Scientist: How does a nanobody grip a site where two helices and a connecting loop mix greasy side chains with charged ones? The target is the F0F1-type ATP synthase membrane subunit b/b from Actinomycetes.

Target: MVSNEPEAEVRAELRQVEEELAELRPQAAQLREQIGERWDAPADPADVATELTAVEEQDAIIASLEARREELLERLGQRGQSGDPGGT

Starting nanobody: QVQLQESGGGSVQPGGSLTLSCAASGYTSSDSPAGWFRQAPGKENEGVAAIRLIDGTATYADSVKGRFTISRDNAKDTVYLRMNSLKPEDTAIYYCASWYYDKETGYLYVYWGQGTQVTVSS

Modelled complex:
Amino acid sequence: MVSNEPEAEVRAELRQVEEELAELRPQAAQLREQIGERWDAPADPADVATELTAVEEQDAIIASLEARREELLERLGQRGQSGDPGGT
Amino acid sequence: QVQLQESGGGSVQPGGSLTLSCAASGYTSSDSPAGWFRQAPGKENEGVAAIRLIDGTATYADSVKGRFTISRDNAKDTVYLRMNSLKPEDTAIYYCASWYYDKETGYLYVYWGQGTQVTVSS
């Protein structure tokens, strides 16, 4: 079935994706920081397995949402901005 | 780009031995820890052993202490898992991983191998 998505539906999905990213990115950063605080200490392999699995799962979800966000932006006909806020 | 490749899996009878290898290519850090993990059908991922590459400090799951030894060869960028006194409950896909935390950027990089099957059965 050919999807005839109105622009409003694409923008609504984009907002949902951006909201999910805004929640997940800080959680992923906090987990990475907790792992980093133990960088130099011996680690129980069970704790390492739990933490690395969680990082990989979070990374996969975030990467999927970022890819979806890019696809939705492409559907809106937007071009990558080439604005130069810092200038030359 | 870091790639990890396991080898050395196979079938063995109870009481037997196997040695797994995890060869790294691409960027590696001499300070990065590495470890071995396993997953049996219908079970969660279990950490088996971990080693700090800089000083060789090793830790083990209770279920494998005294039977398994993790080690490394810096010249080959390879981490090993020597498994002795294998039991049927050791049957699983074994994965190696390496992870690196960059304090300057706050990023944690995690690299997994594709896995190698170990089967212990009579």
């Amino acid at each position: 079935m050919v999807s005839n998505e109105p622009e409003a539906e694409v923008r609504a999905e984009l907002r949902q994706v951006e909201e999910e990213l805004a929640e997940l990115r800080p959680q992923a950063a906090q987990l990475r920081e907790q792992i980093g605080e133990r960088w130099d200490a011996p680690a129980d392999p069970a704790d390492v397995a739990t933490e690395l699995t969680a990082v990989e799962e979070q990374d996969a979800i975030i990467a999927s949402l970022e890819a979806r966000r890019e696809e939705l932006l492409e559907r809106l006909g937007q071009r990558g901005q080439s604005g130069d806020p810092g200038g030359t | 780009q870091v790639q990890l490749q396991e080898s050395g899996g196979g079938s063995v009878q109870p009481g037997g031995s196997l040695t797994l290898s995890c060869a790294a290519s691409g960027y590696t850090s001499s300070d990065s820890p590495a470890g071995w993990f396993r997953q049996a059908p219908g079970k969660e991922n279990e950490g088996v052993a971990a080693i700090r590459l800089i000083d060789g400090t090793a830790t083990y799951a209770d279920s494998v202490k005294g039977r398994f030894t993790i080690s490394r060869d810096n010249a080959k960028d390879t981490v090993y898992l020597r498994m002795n006194s294998l039991k049927p409950e050791d049957t699983a896909i074994y994965y190696c991983a390496s992870w690196y935390y960059d304090k300057e950027t706050g990023y944690l990089y995690v690299y997994w191998g594709q896995g190698t099957q170990v089967t212990v059965s009579s």

Colleague: Every structure and binding verdict here comes from computation, not experiment. Numbering is sequential along each chain, not an antibody scheme, and residues are the nanobody's unless marked as target. Each step mutates the best design so far, the reference, and is compared with it.

Scientist: What does T57→V do in CDR2, where threonine rests on target P42?

Colleague: The predicted effect is neutral, so the reference stays. Valine makes no lasting contact, suggesting that the threonine contributes little.

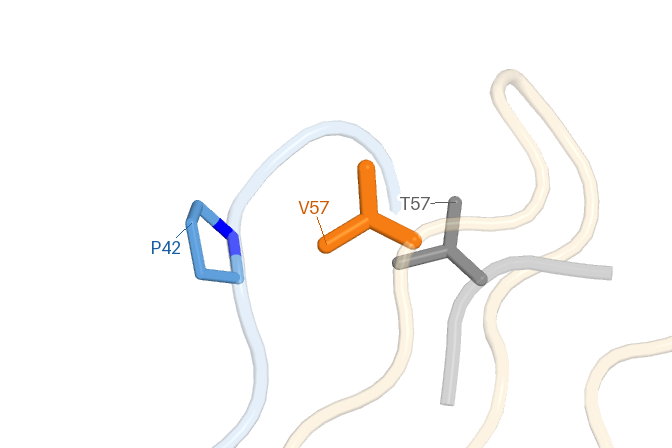
T57→V beside target P42, with the old side chain gray, the new one orange and target residues blue. These views use one predicted model apiece and draw its polar contacts as dashes; the discussion ignores those that don't recur across predictions.

Scientist: What about D31→I, Y100→G and V110→A? D31 grazes target W39, Y100 lies against it, and V110 meets target L52.

Colleague: This variant is predicted to bind worse. Its pose is uncertain, but shrinking two CDR3 side chains probably sacrifices nonpolar contact.

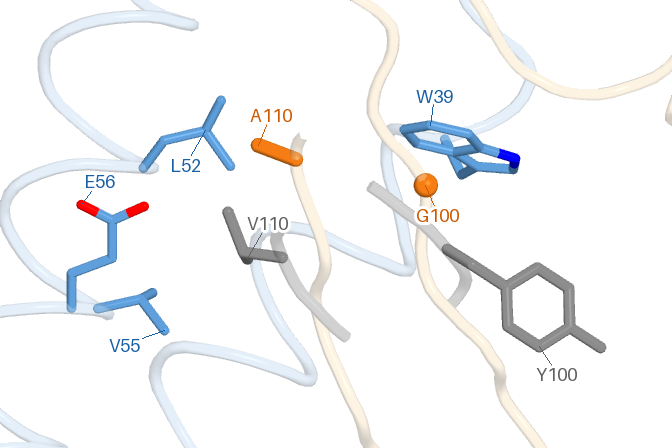
V110→A and Y100→G with target W39, L52, V55 and E56.

Scientist: And D31→I with P33→N and L108→I? P33 sits against target W39, and L108 against target R32, I35 and V55.

Colleague: The predicted effect is negative. No reliable pose emerges, so the contacts cannot explain why.

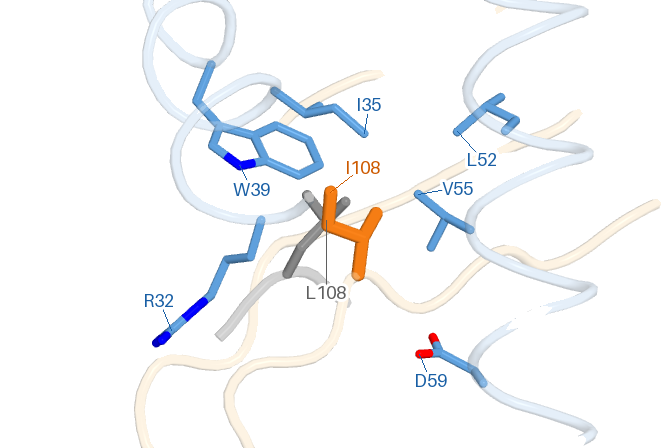
L108→I among target R32, I35, W39 and V55.

Scientist: Take D31→E, T57→S and T59→P. T59 touches target A43 and P45 and hydrogen-bonds to that alanine's backbone.

Colleague: Binding is predicted to be worse, with no trustworthy pose. Proline lacks a hydrogen-bond donor, which may matter, though the three mutations are not separated.

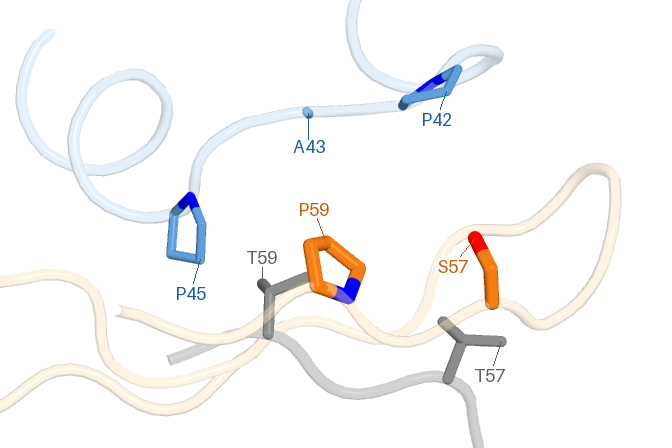
T59→P and T57→S beside target P42, A43 and P45.

Scientist: How do Y100→E, L108→I and V110→D fare, where CDR3 covers target W39, I35 and L52?

Colleague: They have a negative predicted effect. The placement is unreliable, but burying two carboxylates against nonpolar residues would plausibly be costly.

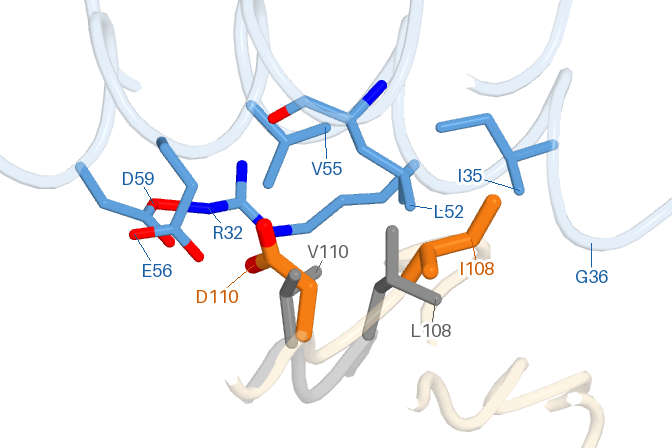
L108→I and V110→D, overlaid on the reference pose, near target I35, L52, V55 and E56.

Scientist: A97, at the base of CDR3, just brushes target L52. What comes of A97→Y?

Colleague: It is predicted to bind worse. No dependable pose results, and the ring may simply lack room.

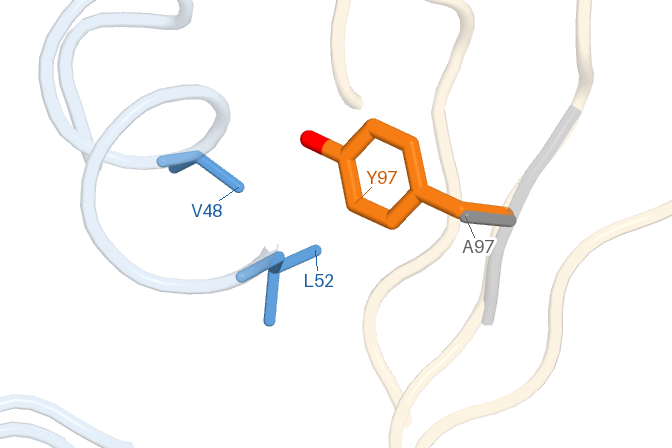
A97→Y, overlaid on the reference pose, near target V48 and L52.

Scientist: Consider R52→Y, T57→Y and W99→I. R52 hydrogen-bonds to the backbone of target D40, T57 meets target P42, and W99 covers target V48 and L52.

Colleague: The predicted effect is negative, leaving the starting design as the reference. The geometry is unresolved, though losing either the arginine's bond or the broad tryptophan ring could contribute.

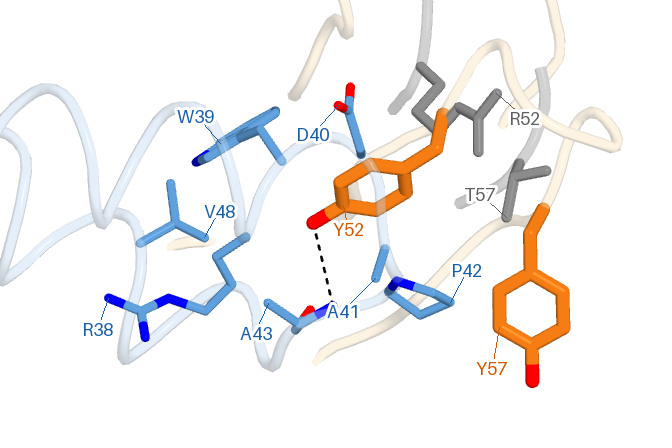
R52→Y and T57→Y beside target W39, D40, A41 and P42.

Scientist: What of P33→N, T57→V and V110→I, at positions touching target W39, P42 and L52 respectively?

Colleague: That combination is predicted to bind better and becomes the reference. N33 has no steady contact, V57 rests on target P42, and I110 spans target L52, V55 and E56. R52 shifts its hydrogen bond to the backbone of target W39, while Y101 trades that residue for target E33. Isoleucine's longer reach may help, but its share is not isolated.

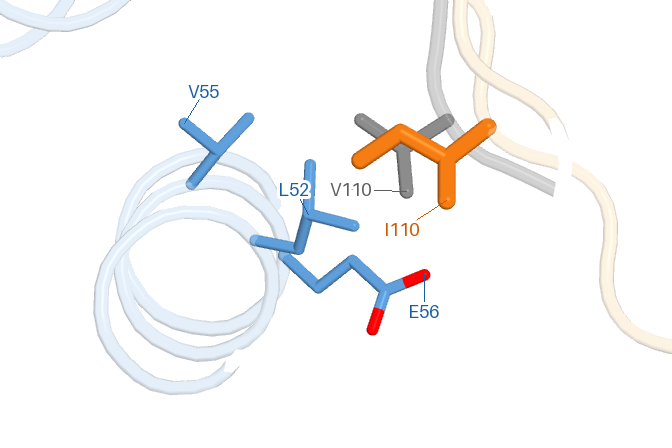
V110→I against target L52, V55 and E56.

Scientist: T28→I and A34→M in CDR1 come with I54→R in CDR2. None of the old residues steadily touches the target. What happens?

Colleague: The predicted effect is strongly positive, and all three carry forward. I28 and M34 make no lasting contact, and R54 only skims target D40. W99 now meets target W39, D31 gains a backbone hydrogen bond with it, and R52 returns to the backbone of target D40. Charge attraction or better loop support might contribute, but the mutated residues' contacts hardly explain so large a gain.

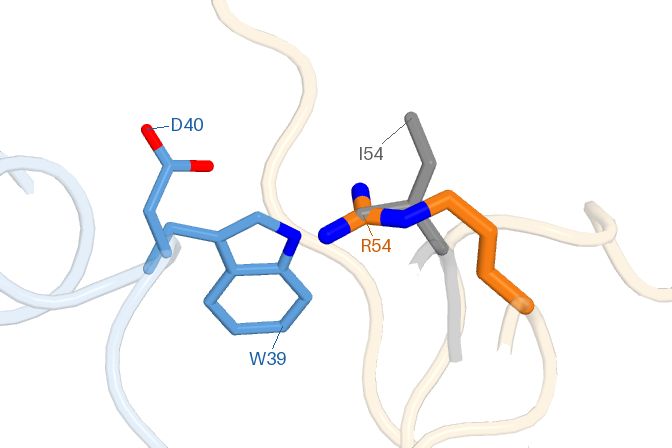
I54→R near target W39 and D40.

Scientist: And N33→L, T59→L and W99→F? N33 now grazes target W39, T59 bonds to the target loop, and W99 covers target W39, V48 and L52.

Colleague: This design is predicted to bind far worse and has no convincing pose. Losing the threonine hydroxyl and shrinking the aromatic ring are both plausible causes.

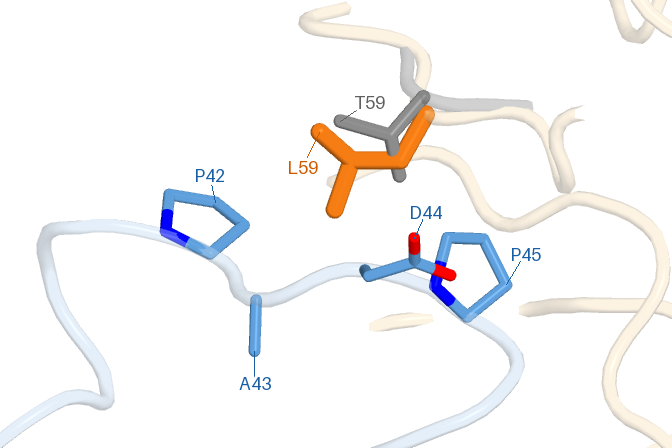
T59→L beside target P42, A43, D44 and P45.

Scientist: What about L108→I alone, where leucine touches target R32, I35 and V55?

Colleague: It is predicted to bind better and enters the reference. Isoleucine keeps those partners and adds target W39. F37 gains target L52 and Y107 gains target R32, although Y101 leaves that arginine and D31 loses its hydrogen bond. Branching nearer the backbone probably fits this surface better, a benefit hidden in the earlier combinations.

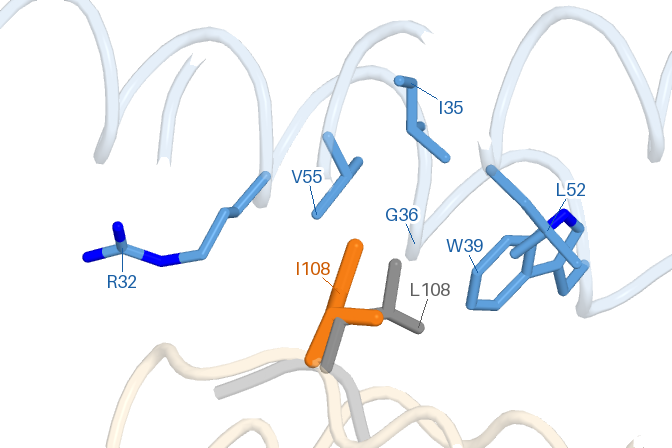
L108→I among target R32, I35, W39, L52 and V55.

Scientist: Next come A50→L, Y100→F and I108→F. A50 and Y100 lightly touch target P45 and W39 respectively, while I108 bridges both helices.

Colleague: The predicted effect is strongly negative. L50 reaches target A43, P45 and V48, F100 stays marginal, and F108 adds target L52. However, target R32 loses its backbone hydrogen bond with G106 and its contact with Y107. The added bulk may displace CDR3, so more contact need not mean a better fit.

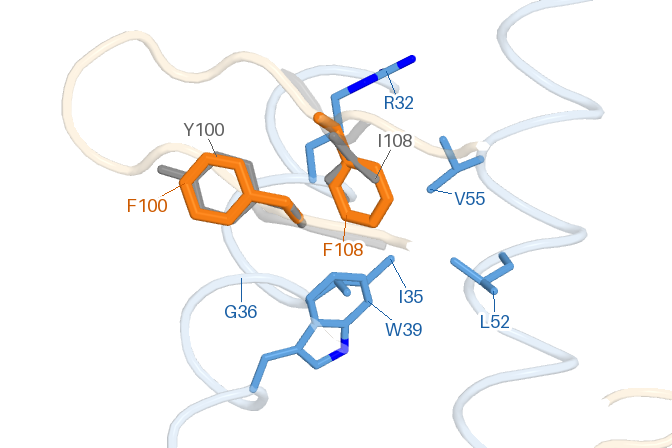
I108→F and Y100→F with target R32, I35, W39 and L52.

Scientist: How about T59→F, Y107→Q and I108→E, where T59 holds the target loop and the other two share target R32?

Colleague: Binding is predicted to be far worse. Without a credible pose the reason is tentative, but T59's hydroxyl disappears and a charge replaces a largely nonpolar contact at 108.

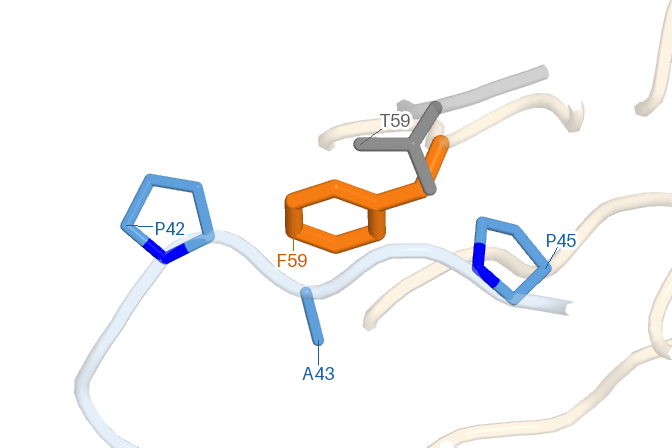
T59→F beside target P42, A43 and P45.

Scientist: What does W99→Q do to the contact with target W39, V48 and L52?

Colleague: Its predicted effect is strongly negative. Glutamine retains only target L52, and I108 loses target W39, although D31 and N33 pick that residue up. This single mutation suggests that the broad indole ring ties the two helices' nonpolar surfaces together as a small amide cannot.

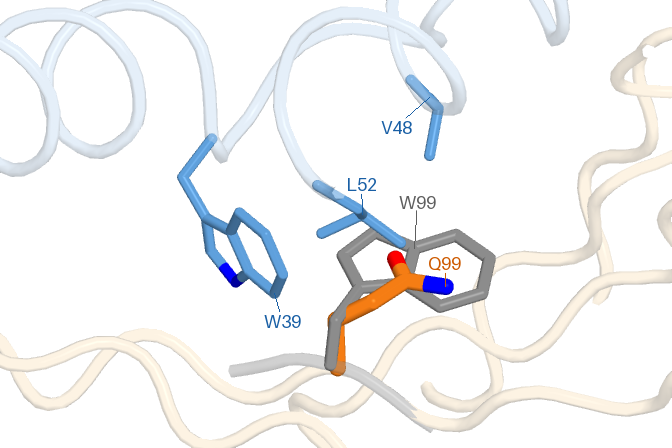
W99→Q with target W39, V48 and L52.

Scientist: Then A50→L, R52→I and I110→S? A50 skims target P45, R52 bonds to target D40, and I110 covers target L52, V55 and E56.

Colleague: The variant is predicted to bind far worse. L50 meets target P45 and V48, I52 touches target A41 without the hydrogen bond, and S110 merely brushes target E56. The new packing probably cannot repay the lost bond and helix coverage.

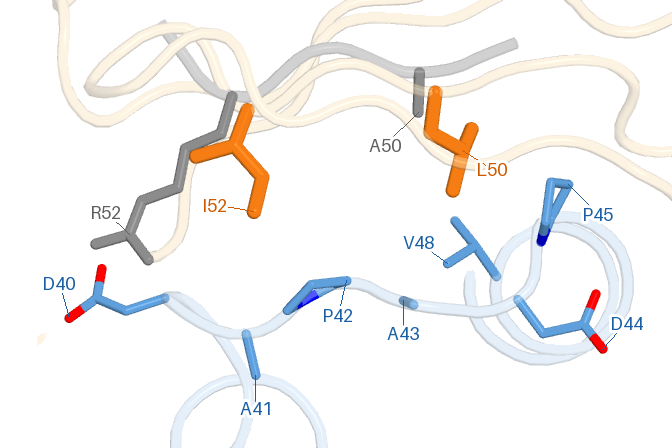
R52→I and A50→L near target D40, A41, P45 and V48.

Scientist: N33→P, M34→A and I108→L restore starting residues. N33 grazes target W39, I108 lies against it, and M34 has no steady partner. What follows?

Colleague: A large negative effect is predicted. P33 and A34 make no lasting contact, L108 and W99 both lose target W39, and F37 loses target L52. That fits a preference for isoleucine at 108, while the roles of 33 and 34 remain unseparated.

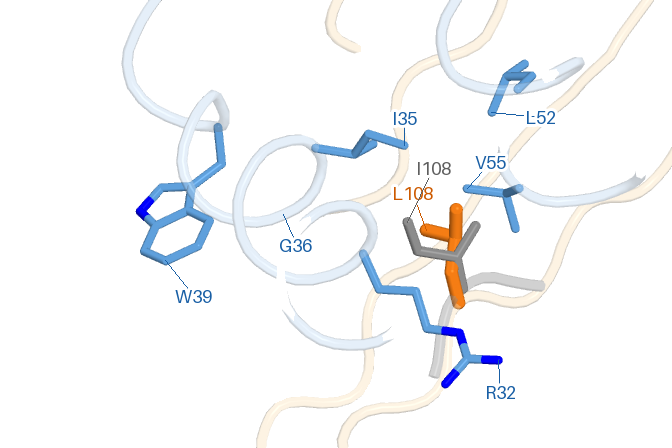
I108→L among target R32, I35, W39 and V55.

Scientist: And T59→L, Y101→S and Y107→S? T59 holds the target loop, Y101 lies on target E33, G36 and W39, and Y107 on target R32.

Colleague: This one is predicted to bind far worse, with its placement in doubt. Serines are probably too short to replace the rings, and leucine cannot supply threonine's hydroxyl.

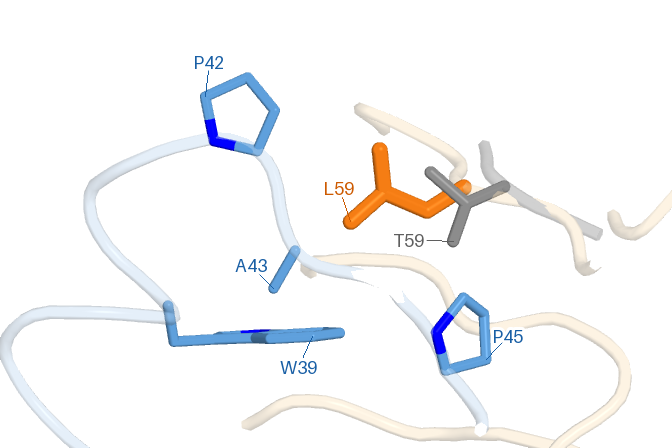
T59→L with target W39, P42, A43 and P45.

Scientist: K103 in CDR3 forms a salt bridge with target D40. How does K103→G fare?

Colleague: The predicted effect is negative. Glycine makes no steady contact, and T59, Y107 and I108 lose some packing. The missing charge pair is a likely cause, perhaps along with a floppier loop.

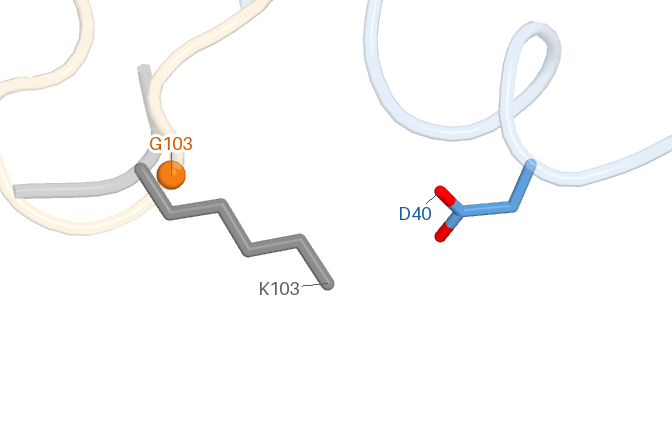
K103→G beside target D40.

Scientist: What about V57→Y, Y107→D and I110→K, at positions resting on target P42, R32 and the patch around target L52?

Colleague: The design is predicted to bind far worse. Y57 keeps target P42, and K110 keeps its partners while adding a salt bridge to target D59. But D107 has no stable contact, and G106 loses its bond with target R32. The new charge pair apparently cannot offset a loosened CDR3 or the cost of partly burying lysine.

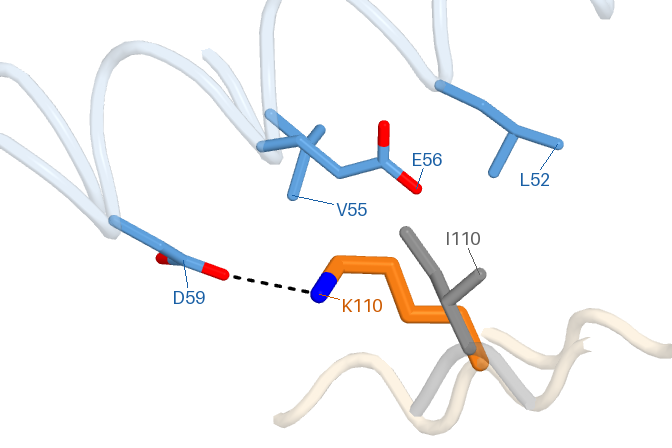
I110→K with target L52, V55, E56 and D59.

Scientist: Which design comes out best overall?

Colleague: The one carrying T28→I, P33→N, A34→M, I54→R, T57→V, L108→I and V110→I. It is predicted to bind far better than the start, with a confidently modelled interface.

Its sequence: QVQLQESGGGSVQPGGSLTLSCAASGYISSDSNMGWFRQAPGKENEGVAAIRLRDGVATYADSVKGRFTISRDNAKDTVYLRMNSLKPEDTAIYYCASWYYDKETGYIYIYWGQGTQVTVSS

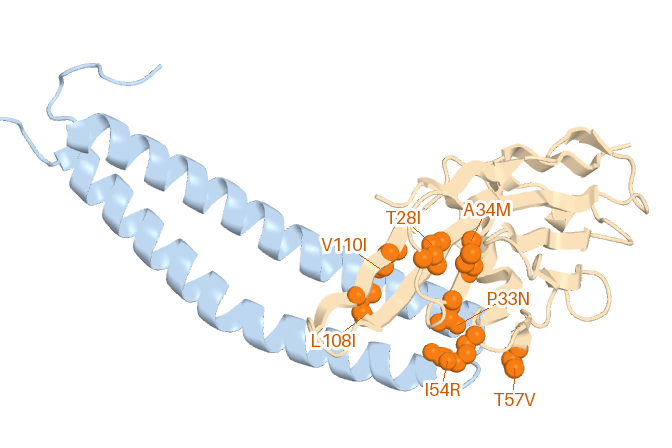
The final complex, with the target pale blue, the nanobody pale orange and side chains that differ from the start as orange spheres.

Scientist: So what does this target want from a binder?

Colleague: The predictions favor a closely fitted nonpolar core over target I35, W39, V48, L52 and V55. Tryptophan at 99 and isoleucine at 108 have the clearest support, with I110 and framework residues F37 and W112 completing the patch. Around it, they favor lysine at 103 opposite target D40. Less directly, they support keeping R52 and T59 for hydrogen bonds to the target backbone, and Y101, G106 and Y107 along the helix bearing target R32. I28, M34 and R54 are favored as a group, despite little contact.

They argue against shrinking W99 or putting a large ring at 97. On the weaker evidence of combined mutations, they also disfavor extra bulk at 50 or 108, charges at 108 or 110, and small side chains at 107 or 110.